The target is the RelE/StbE replicon stabilization toxin from Alphaproteobacteria.

Target sequence: MKVIFSNVARRGLKRMPVTDRVAIVSKLERFAADGTGDVIKLVGEPRFRLRHGVWRAVFELVDDVYVVRIAHRKDIYR

Starting nanobody, numbered sequentially rather than by an antibody scheme: QVQLQESGGGLVQAGGSLRLSCAASGNIFSKTTVGWYRQAPGKEREFVAAIYTGGGTDYADSVKGRFTISRDNAKNTVYLQMNSLKPEDTAVYYCASLMNDYWGQGTQVTVSS

Folding the sequences together gives this model.
């Protein structure tokens, strides 16, 4: 599986400190490779959430890890 | 276990250039973000540059416009082109894949005034 970022997710990455950005991308890459990571399935939707510190990545699994958005935990309920 | 090996460090005058290389013993660089980090004596290791699997790059503010990270997937190698070097760039430089927690042994860069 590859990791693919939506336009919204790419903008979310740019708002993060660079060290967190590199780390969360690396964690998504690990999940795509072997299914490991701090990941939960979201209730009531066909999406998953990966956690890195205070940051959250929401993604879909079809053929690849499609990252829909990345935001600070305080913004995830918008 | 994959081994990462940095090379290309050395002594250079301020304003000069060096190109660092990071070679991997396994075929991992097409599948992972690769980063360069550096550590000067008595300081914490700091982020320098990264190249993502899709080809995008990021840089620490202190090196933007002077350093360029690139990847050659056919050679399984990542490069850091360092131009306009300053004495404060003096450090041991490490390449890493954070996905796997693989780190090289480091290569010394010393920039004289």
């Amino acid at each position: 599986m590859k990791v693919i970022f939506s336009n919204v997710a790419r903008r979310g990455l740019k708002r993060m400190p660079v060290t967190d950005r590199v780390a969360i991308v690396s964690k998504l890459e690990r999940f795509a490779a072997d299914g490991t990571g701090d990941v939960i399935k979201l209730v009531g939707e066909p999406r998953f959430r990966l956690r890195h510190g205070v940051w959250r990545a929401v993604f879909e699994l079809v053929d690849d890890v499609y990252v829909v958005r990345i935001a600070h935990r305080k913004d995830i309920y918008r | 276990q994959v081994q990462l090996q940095e090379s290309g460090g050395g002594l250079v005058q301020a304003g000069g250039s060096l190109r660092l290389s990071c070679a991997a013993s396994g075929n991992i660089f097409s599948k992972t973000t690769v980063g360069w980090y550096r550590q000067a004596p008595g300081k914490e290791r700091e982020f320098v540059a990264a190249i993502y699997t899709g080809g995008g790059t990021d840089y620490a503010d202190s090196v933007k416009g002077r350093f360029t990270i690139s990847r050659d997937n056919a050679k399984n190698t990542v490069y850091l082109q360092m131009n306009s070097l300053k004495p404060e760039d003096t450090a041991v430089y490490y390449c890493a894949s954070l996905m796997n927690d693989y780190w090289g042994q480091g290569t010394q860069v010393t920039v004289s005034s």

Every structure and every shift in binding described here is a computed prediction, with no measurement to confirm it.

Problem: The nanobody's L98, in CDR3, grazes the target's V22 and S26. What does L98F do to predicted affinity?

Solution: It lowers it. The mutant has no reliable pose, though a rigid ring may be too bulky here. The starting sequence remains the working design.

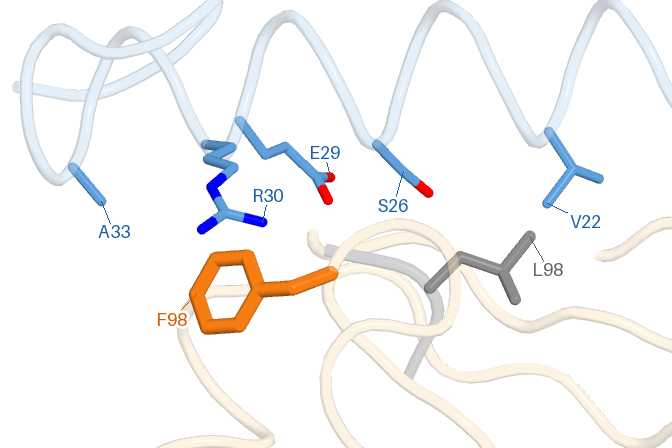
L98F near V22 and S26, with the old side chain gray, the new one orange and target residues blue. The close-ups each come from a single predicted structure, whose polar contacts are dashed; the text counts only contacts that most of the models share.

Problem: D58, in CDR2, rests against the target's V18 and R21 and forms a salt bridge with R21. Does D58E help or hurt predicted binding?

Solution: It hurts, and no convincing pose emerges. Glutamate keeps the charge but adds a carbon, so reach probably matters too. D58 stays.

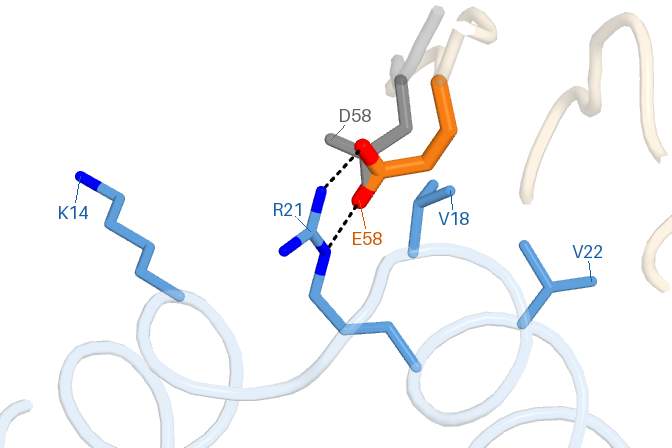
D58E beside the target's V18 and R21.

Problem: M99, in CDR3, lies against the target's E29 and R30, with a backbone hydrogen bond to R30. After M99R plus D58E, does predicted binding go down?

Solution: Yes, sharply, with no trustworthy pose. The drop exceeds that of D58E alone, so arginine seems to add a cost, perhaps by crowding the like-charged R30. Neither change is kept.

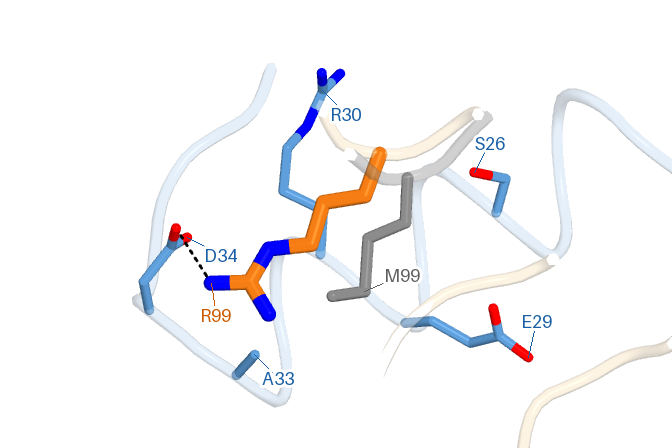
M99R near the target's E29 and R30.

Problem: T53, in CDR2, only brushes the target's E29. What does T53I, together with M99T at the E29 and R30 contact, do to predicted affinity?

Solution: It raises it, and this becomes the working design. I53 packs against E29, while T99 preserves methionine's contacts and adds a hydrogen bond to E29. Either or both could account for the gain.

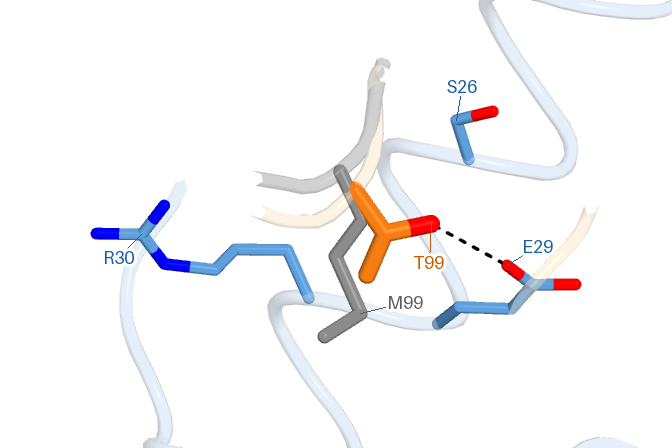
M99T with the target's S26, E29 and R30.

Problem: T99 now holds E29 and R30, and its CDR3 neighbor N100 lightly touches R30. Do T99Y and N100D help or hurt?

Solution: They hurt predicted binding badly and are discarded. Tyrosine is unlikely to reproduce threonine's short hydrogen bond, but the pose is too uncertain to show that, and this mutant cannot separate the changes.

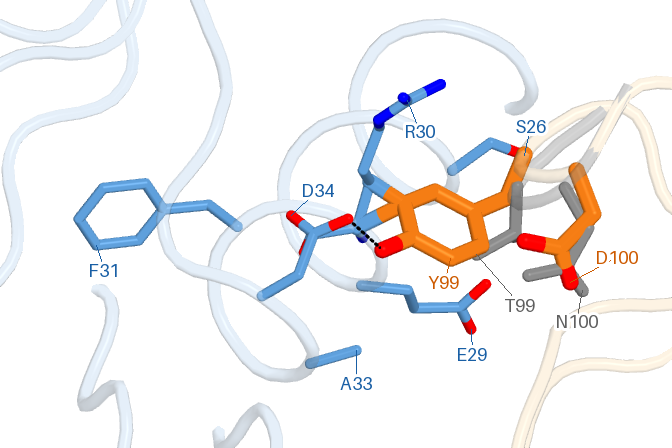
T99Y and N100D near the target's E29, R30 and A33.

Problem: Y52, in CDR2, covers the target's V22 and V25. Does predicted binding fall when Y52Q joins D58E at the R21 salt bridge?

Solution: Yes, steeply, so both are dropped. No dependable pose is found. D58E was already unfavorable, and glutamine probably covers two greasy valines less well than an aromatic ring does.

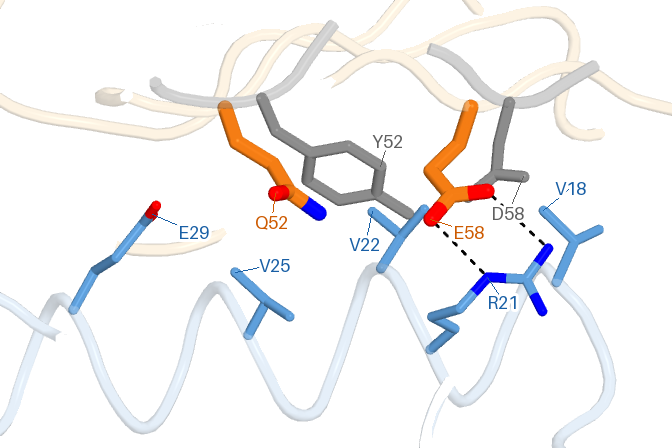
D58E and Y52Q with the target's V18, R21, V22 and V25.

Problem: What does N100D alone, at that light contact with R30, do to predicted affinity?

Solution: It lowers it greatly and leaves no credible pose. An acid near an arginine looks attractive, so the contacts don't explain this. N100D could by itself account for the earlier loss with T99Y. N100 stays.

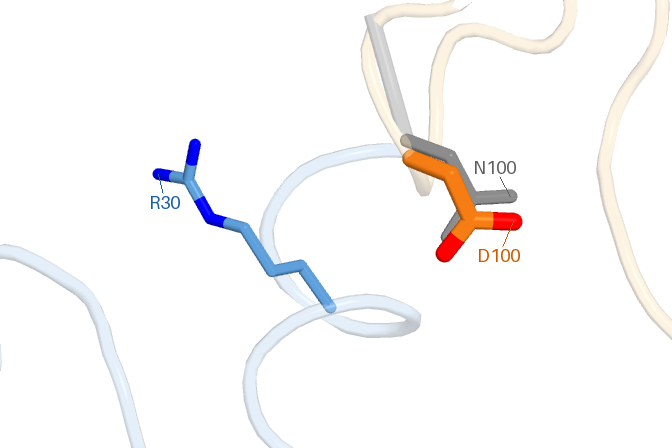
N100D beside the target's R30.

Problem: I53 leans on the target's E29, and L98 grazes V22 and S26. Do I53P and L98F help or hurt?

Solution: They hurt predicted binding severely, with no settled pose, and neither is kept. L98F was costly alone, and proline may compound that by constraining CDR2 and giving up isoleucine's packing.

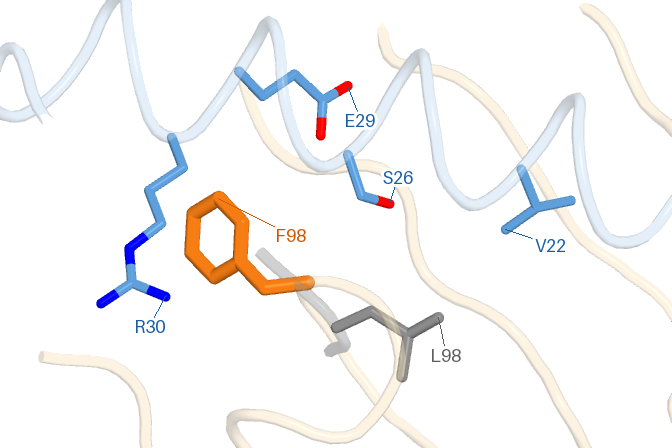
L98F with the target's V22, S26, E29 and R30.

Problem: T33, in CDR1, hydrogen bonds to the target's E29 through both backbone and side chain, and I53 packs on the same residue. After T33L and I53V, does predicted binding go down?

Solution: Yes, and the working design stands. L33 keeps the backbone bond but has no hydroxyl for the other. It reaches V22, which Y52 stops touching, and the shorter V53 only skims E29. A looser grip on E29 is the likely cost.

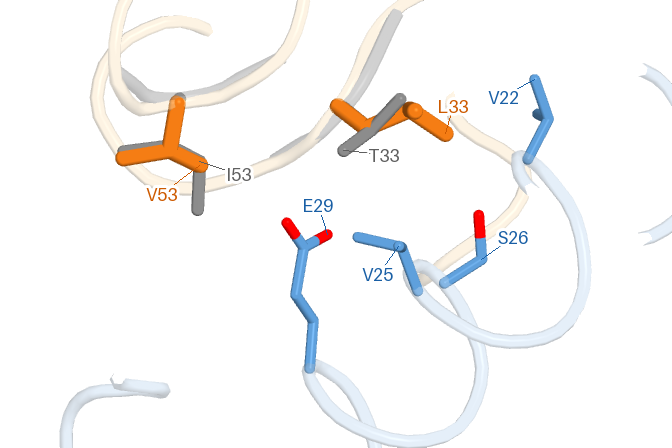
T33L and I53V near the target's V22, V25 and E29.

Problem: D58 pairs with the target's R21, L98 skirts V22 and S26, and T99 bonds to E29 and R30. What do D58V, L98M and T99W do to predicted affinity?

Solution: They lower it by a wide margin and are set aside. The pose is unreliable. Valine cannot form a salt bridge and tryptophan is far larger than threonine, but no single change can be blamed.

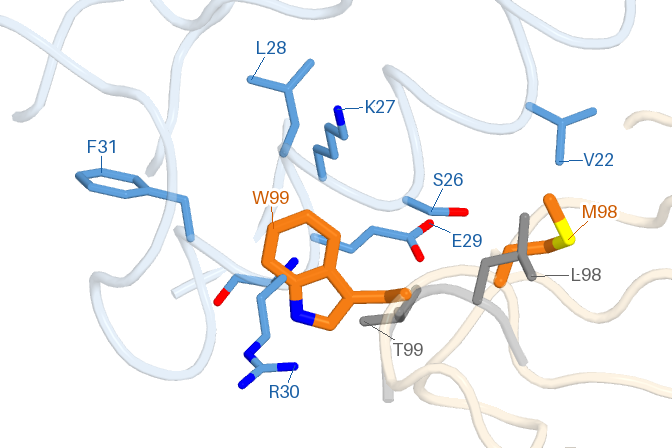
T99W and L98M laid onto the earlier design's pose, near the target's S26, E29 and R30.

Problem: D101, in CDR3, makes no lasting contact with the target. Does D101N help or hurt predicted binding?

Solution: It helps, and joins the working design. N101 makes no lasting contact either, so the benefit is presumably indirect, perhaps through loop shape or the loss of a negative charge.

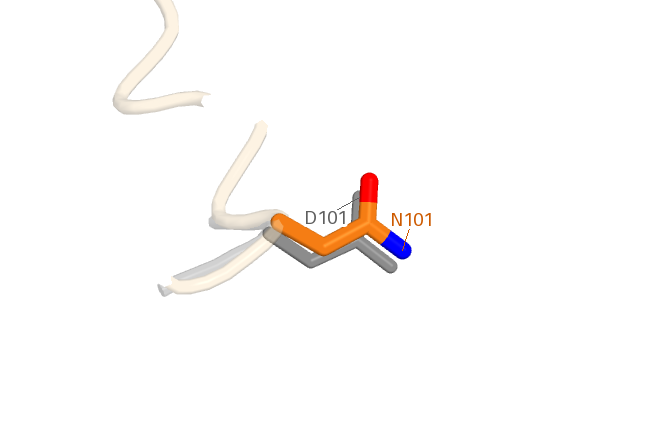
D101N, with no target residue close enough to draw.

Problem: G54, in CDR2, has no steady contact, while T99 packs against the target's E29 and R30 and hydrogen bonds to E29. After G54E and T99K, does predicted binding go down?

Solution: No, it goes up, and both are carried forward. E54 stays clear of the target, and K99 keeps the packing without the hydrogen bond. Its charge may suit E29, but no salt bridge appears, arginine fared poorly here, and G54E may share the credit.

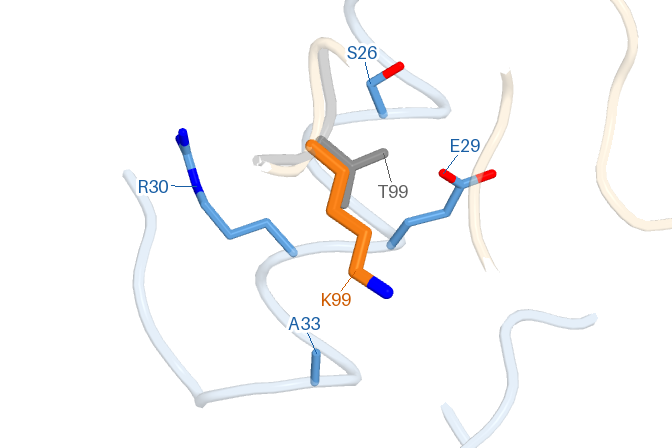
T99K beside the target's E29 and R30.

Problem: In CDR1, T32 brushes the target's E29 and V34 has no steady contact. In CDR2, Y59 brushes V18. What do T32A, V34T and Y59G do to predicted affinity?

Solution: They raise it, and all three enter the working design. A32 still brushes E29, while T34 and G59 hold no contact. Nothing new at the interface explains the gain.

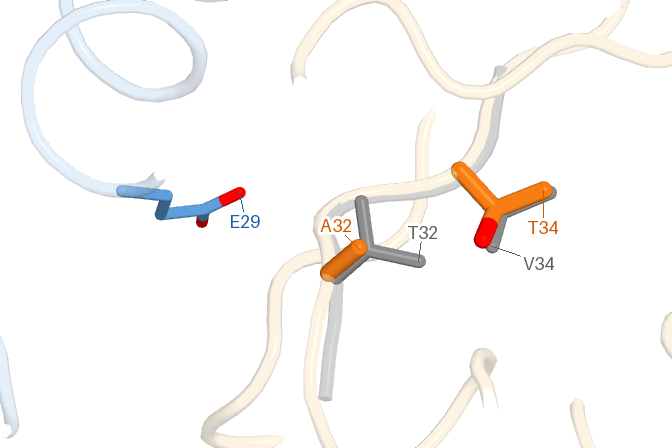
T32A and V34T with the target's E29.

Problem: A32 sits lightly on the target's E29, T33 hydrogen bonds to it, and Y52 covers V22 and V25. Do A32V, T33L and Y52D help or hurt?

Solution: They hurt predicted binding heavily and are not kept. No firm pose is found, but losing T33's hydroxyl while putting a charge against two valines plausibly undermines both polar and nonpolar contacts.

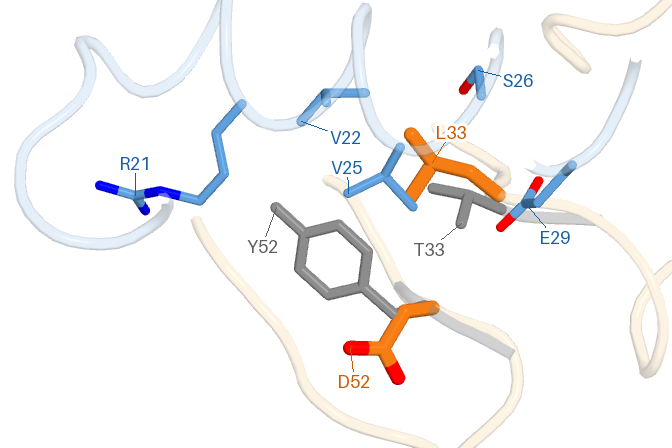
T33L and Y52D laid onto the earlier design's pose, near the target's V22, V25 and E29.

Problem: A32 brushes the target's E29, L98 grazes V22, A23 and S26, and K99 lies along E29 and R30. After A32V, L98F and K99Y, does predicted binding go down?

Solution: Yes, a long way, so the working design is unchanged. F98 packs on V22, but V32 loses contact and Y99 keeps only R30. T33's backbone bond to E29 disappears and I53 makes one instead. The larger side chains may be unsettling the arrangement around E29.

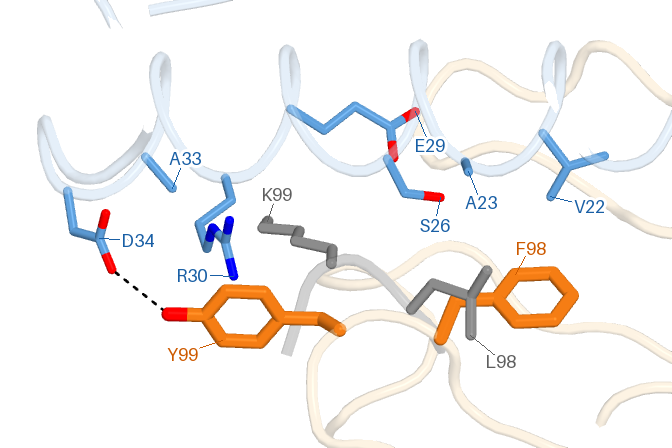
K99Y and L98F near the target's V22, E29 and R30.

Problem: Y52 rests on the target's V22 and V25, I53 on E29, and L98 lightly on V22, A23 and S26. What do Y52N, I53L and L98I do to predicted affinity?

Solution: They lower it drastically, leave no clear pose and are dropped. Losing the ring at 52 is a suspect, as every mutant lacking it has done badly, though always alongside other changes.

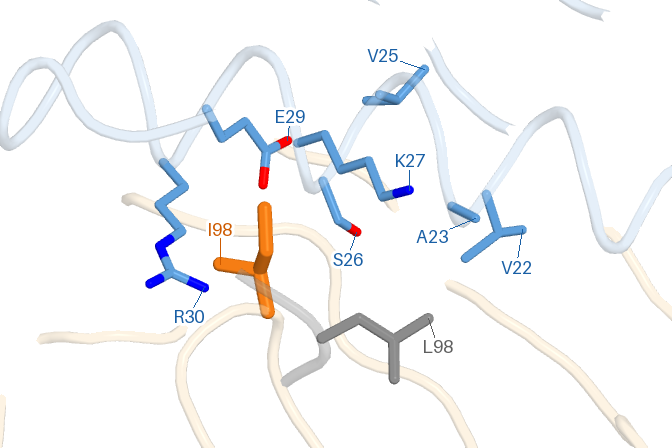
L98I laid onto the earlier design's pose, near the target's V22, A23 and S26.

Problem: K99 runs alongside the target's E29 and R30. Does K99E help or hurt predicted binding?

Solution: It hurts a great deal. E99 packs on S26 and R30 but brings its negative charge close to E29. The pose shifts and D58 loses its packing on R21, suggesting that local repulsion disturbs the wider interface. K99 stays.

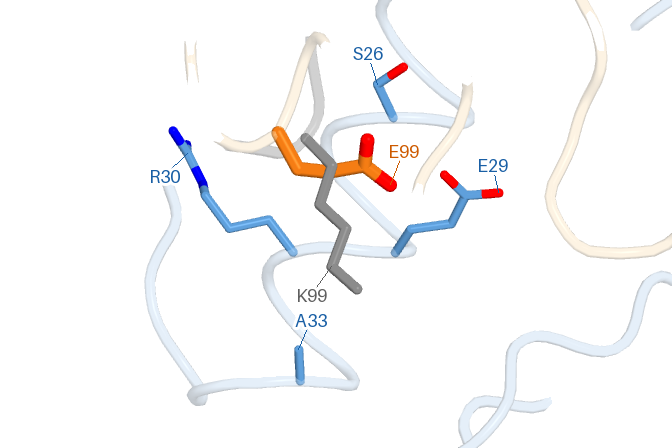
K99E with the target's S26, E29 and R30.

Problem: L98 makes only glancing contact with the target's V22, A23 and S26. After L98I alone, does predicted binding go down?

Solution: Yes, so leucine is retained. I98 packs on S26 but no longer touches V22 or A23. As with phenylalanine, the new shape probably fits less well, here because it branches closer to the backbone.

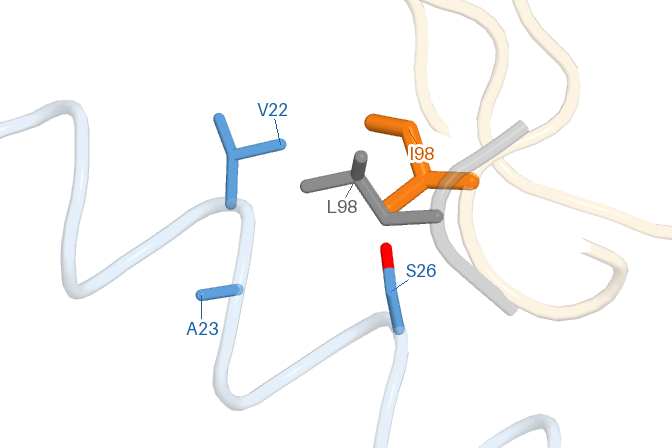
L98I beside the target's V22, A23 and S26.

Problem: T33 hydrogen bonds to the target's E29, and D58 forms the salt bridge with R21. What do T33N and D58N do to predicted affinity?

Solution: They lower it markedly, with no reliable pose, and neither is kept. Asparagine removes the charge at 58 and alters the bonding geometry at 33, so both anchors may suffer.

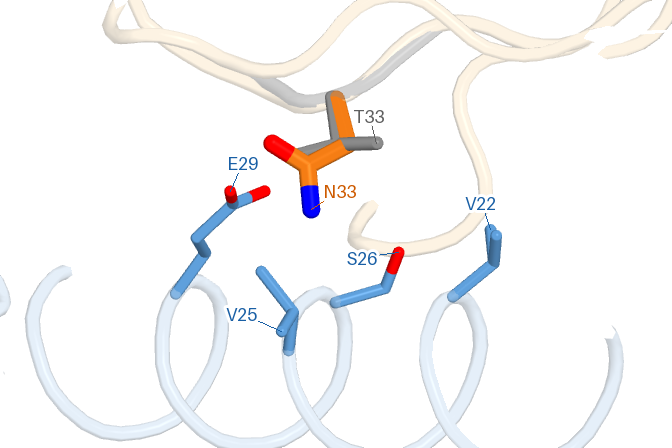
T33N laid onto the earlier design's pose, near the target's V22, V25 and E29.

The best design overall carries T32A, V34T, T53I, G54E, Y59G, M99K and D101N. It is predicted to bind far better than the starting nanobody, with a confidently modelled interface.

Final sequence: QVQLQESGGGLVQAGGSLRLSCAASGNIFSKATTGWYRQAPGKEREFVAAIYIEGGTDGADSVKGRFTISRDNAKNTVYLQMNSLKPEDTAVYYCASLKNNYWGQGTQVTVSS

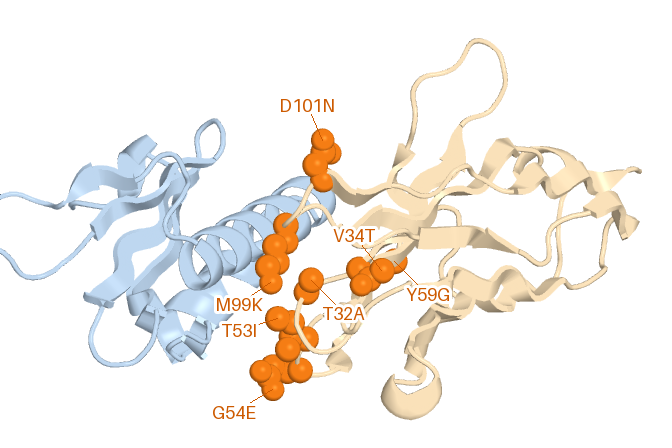
The final complex, with the target pale blue, the nanobody pale orange and side chains that differ from the start as orange spheres.

The predictions favor a binder that follows the target's helical surface from V18 to R30. At one end, the nanobody's D58 meets R21, and even the longer glutamate does worse. In the middle, framework F47 covers V18, T19 and V22, A50 sits on V22, and Y52 spans V22 and V25, which argues for nonpolar and aromatic side chains there, although F47 and A50 were never varied. At the other end, E29 is held by T33's hydroxyl and backbone, with packing from I53 and K99. Lysine and threonine at 99 both appear in improved designs, each introduced with a second change.

The predictions also favor leucine at 98, despite its light contacts, and asparagine at 101. They argue against an acid at 99 or 100 and against phenylalanine or isoleucine at 98. On the weaker evidence of combined changes, they also discourage arginine or large rings at 99, polar replacements for Y52 and the loss of threonine at 33.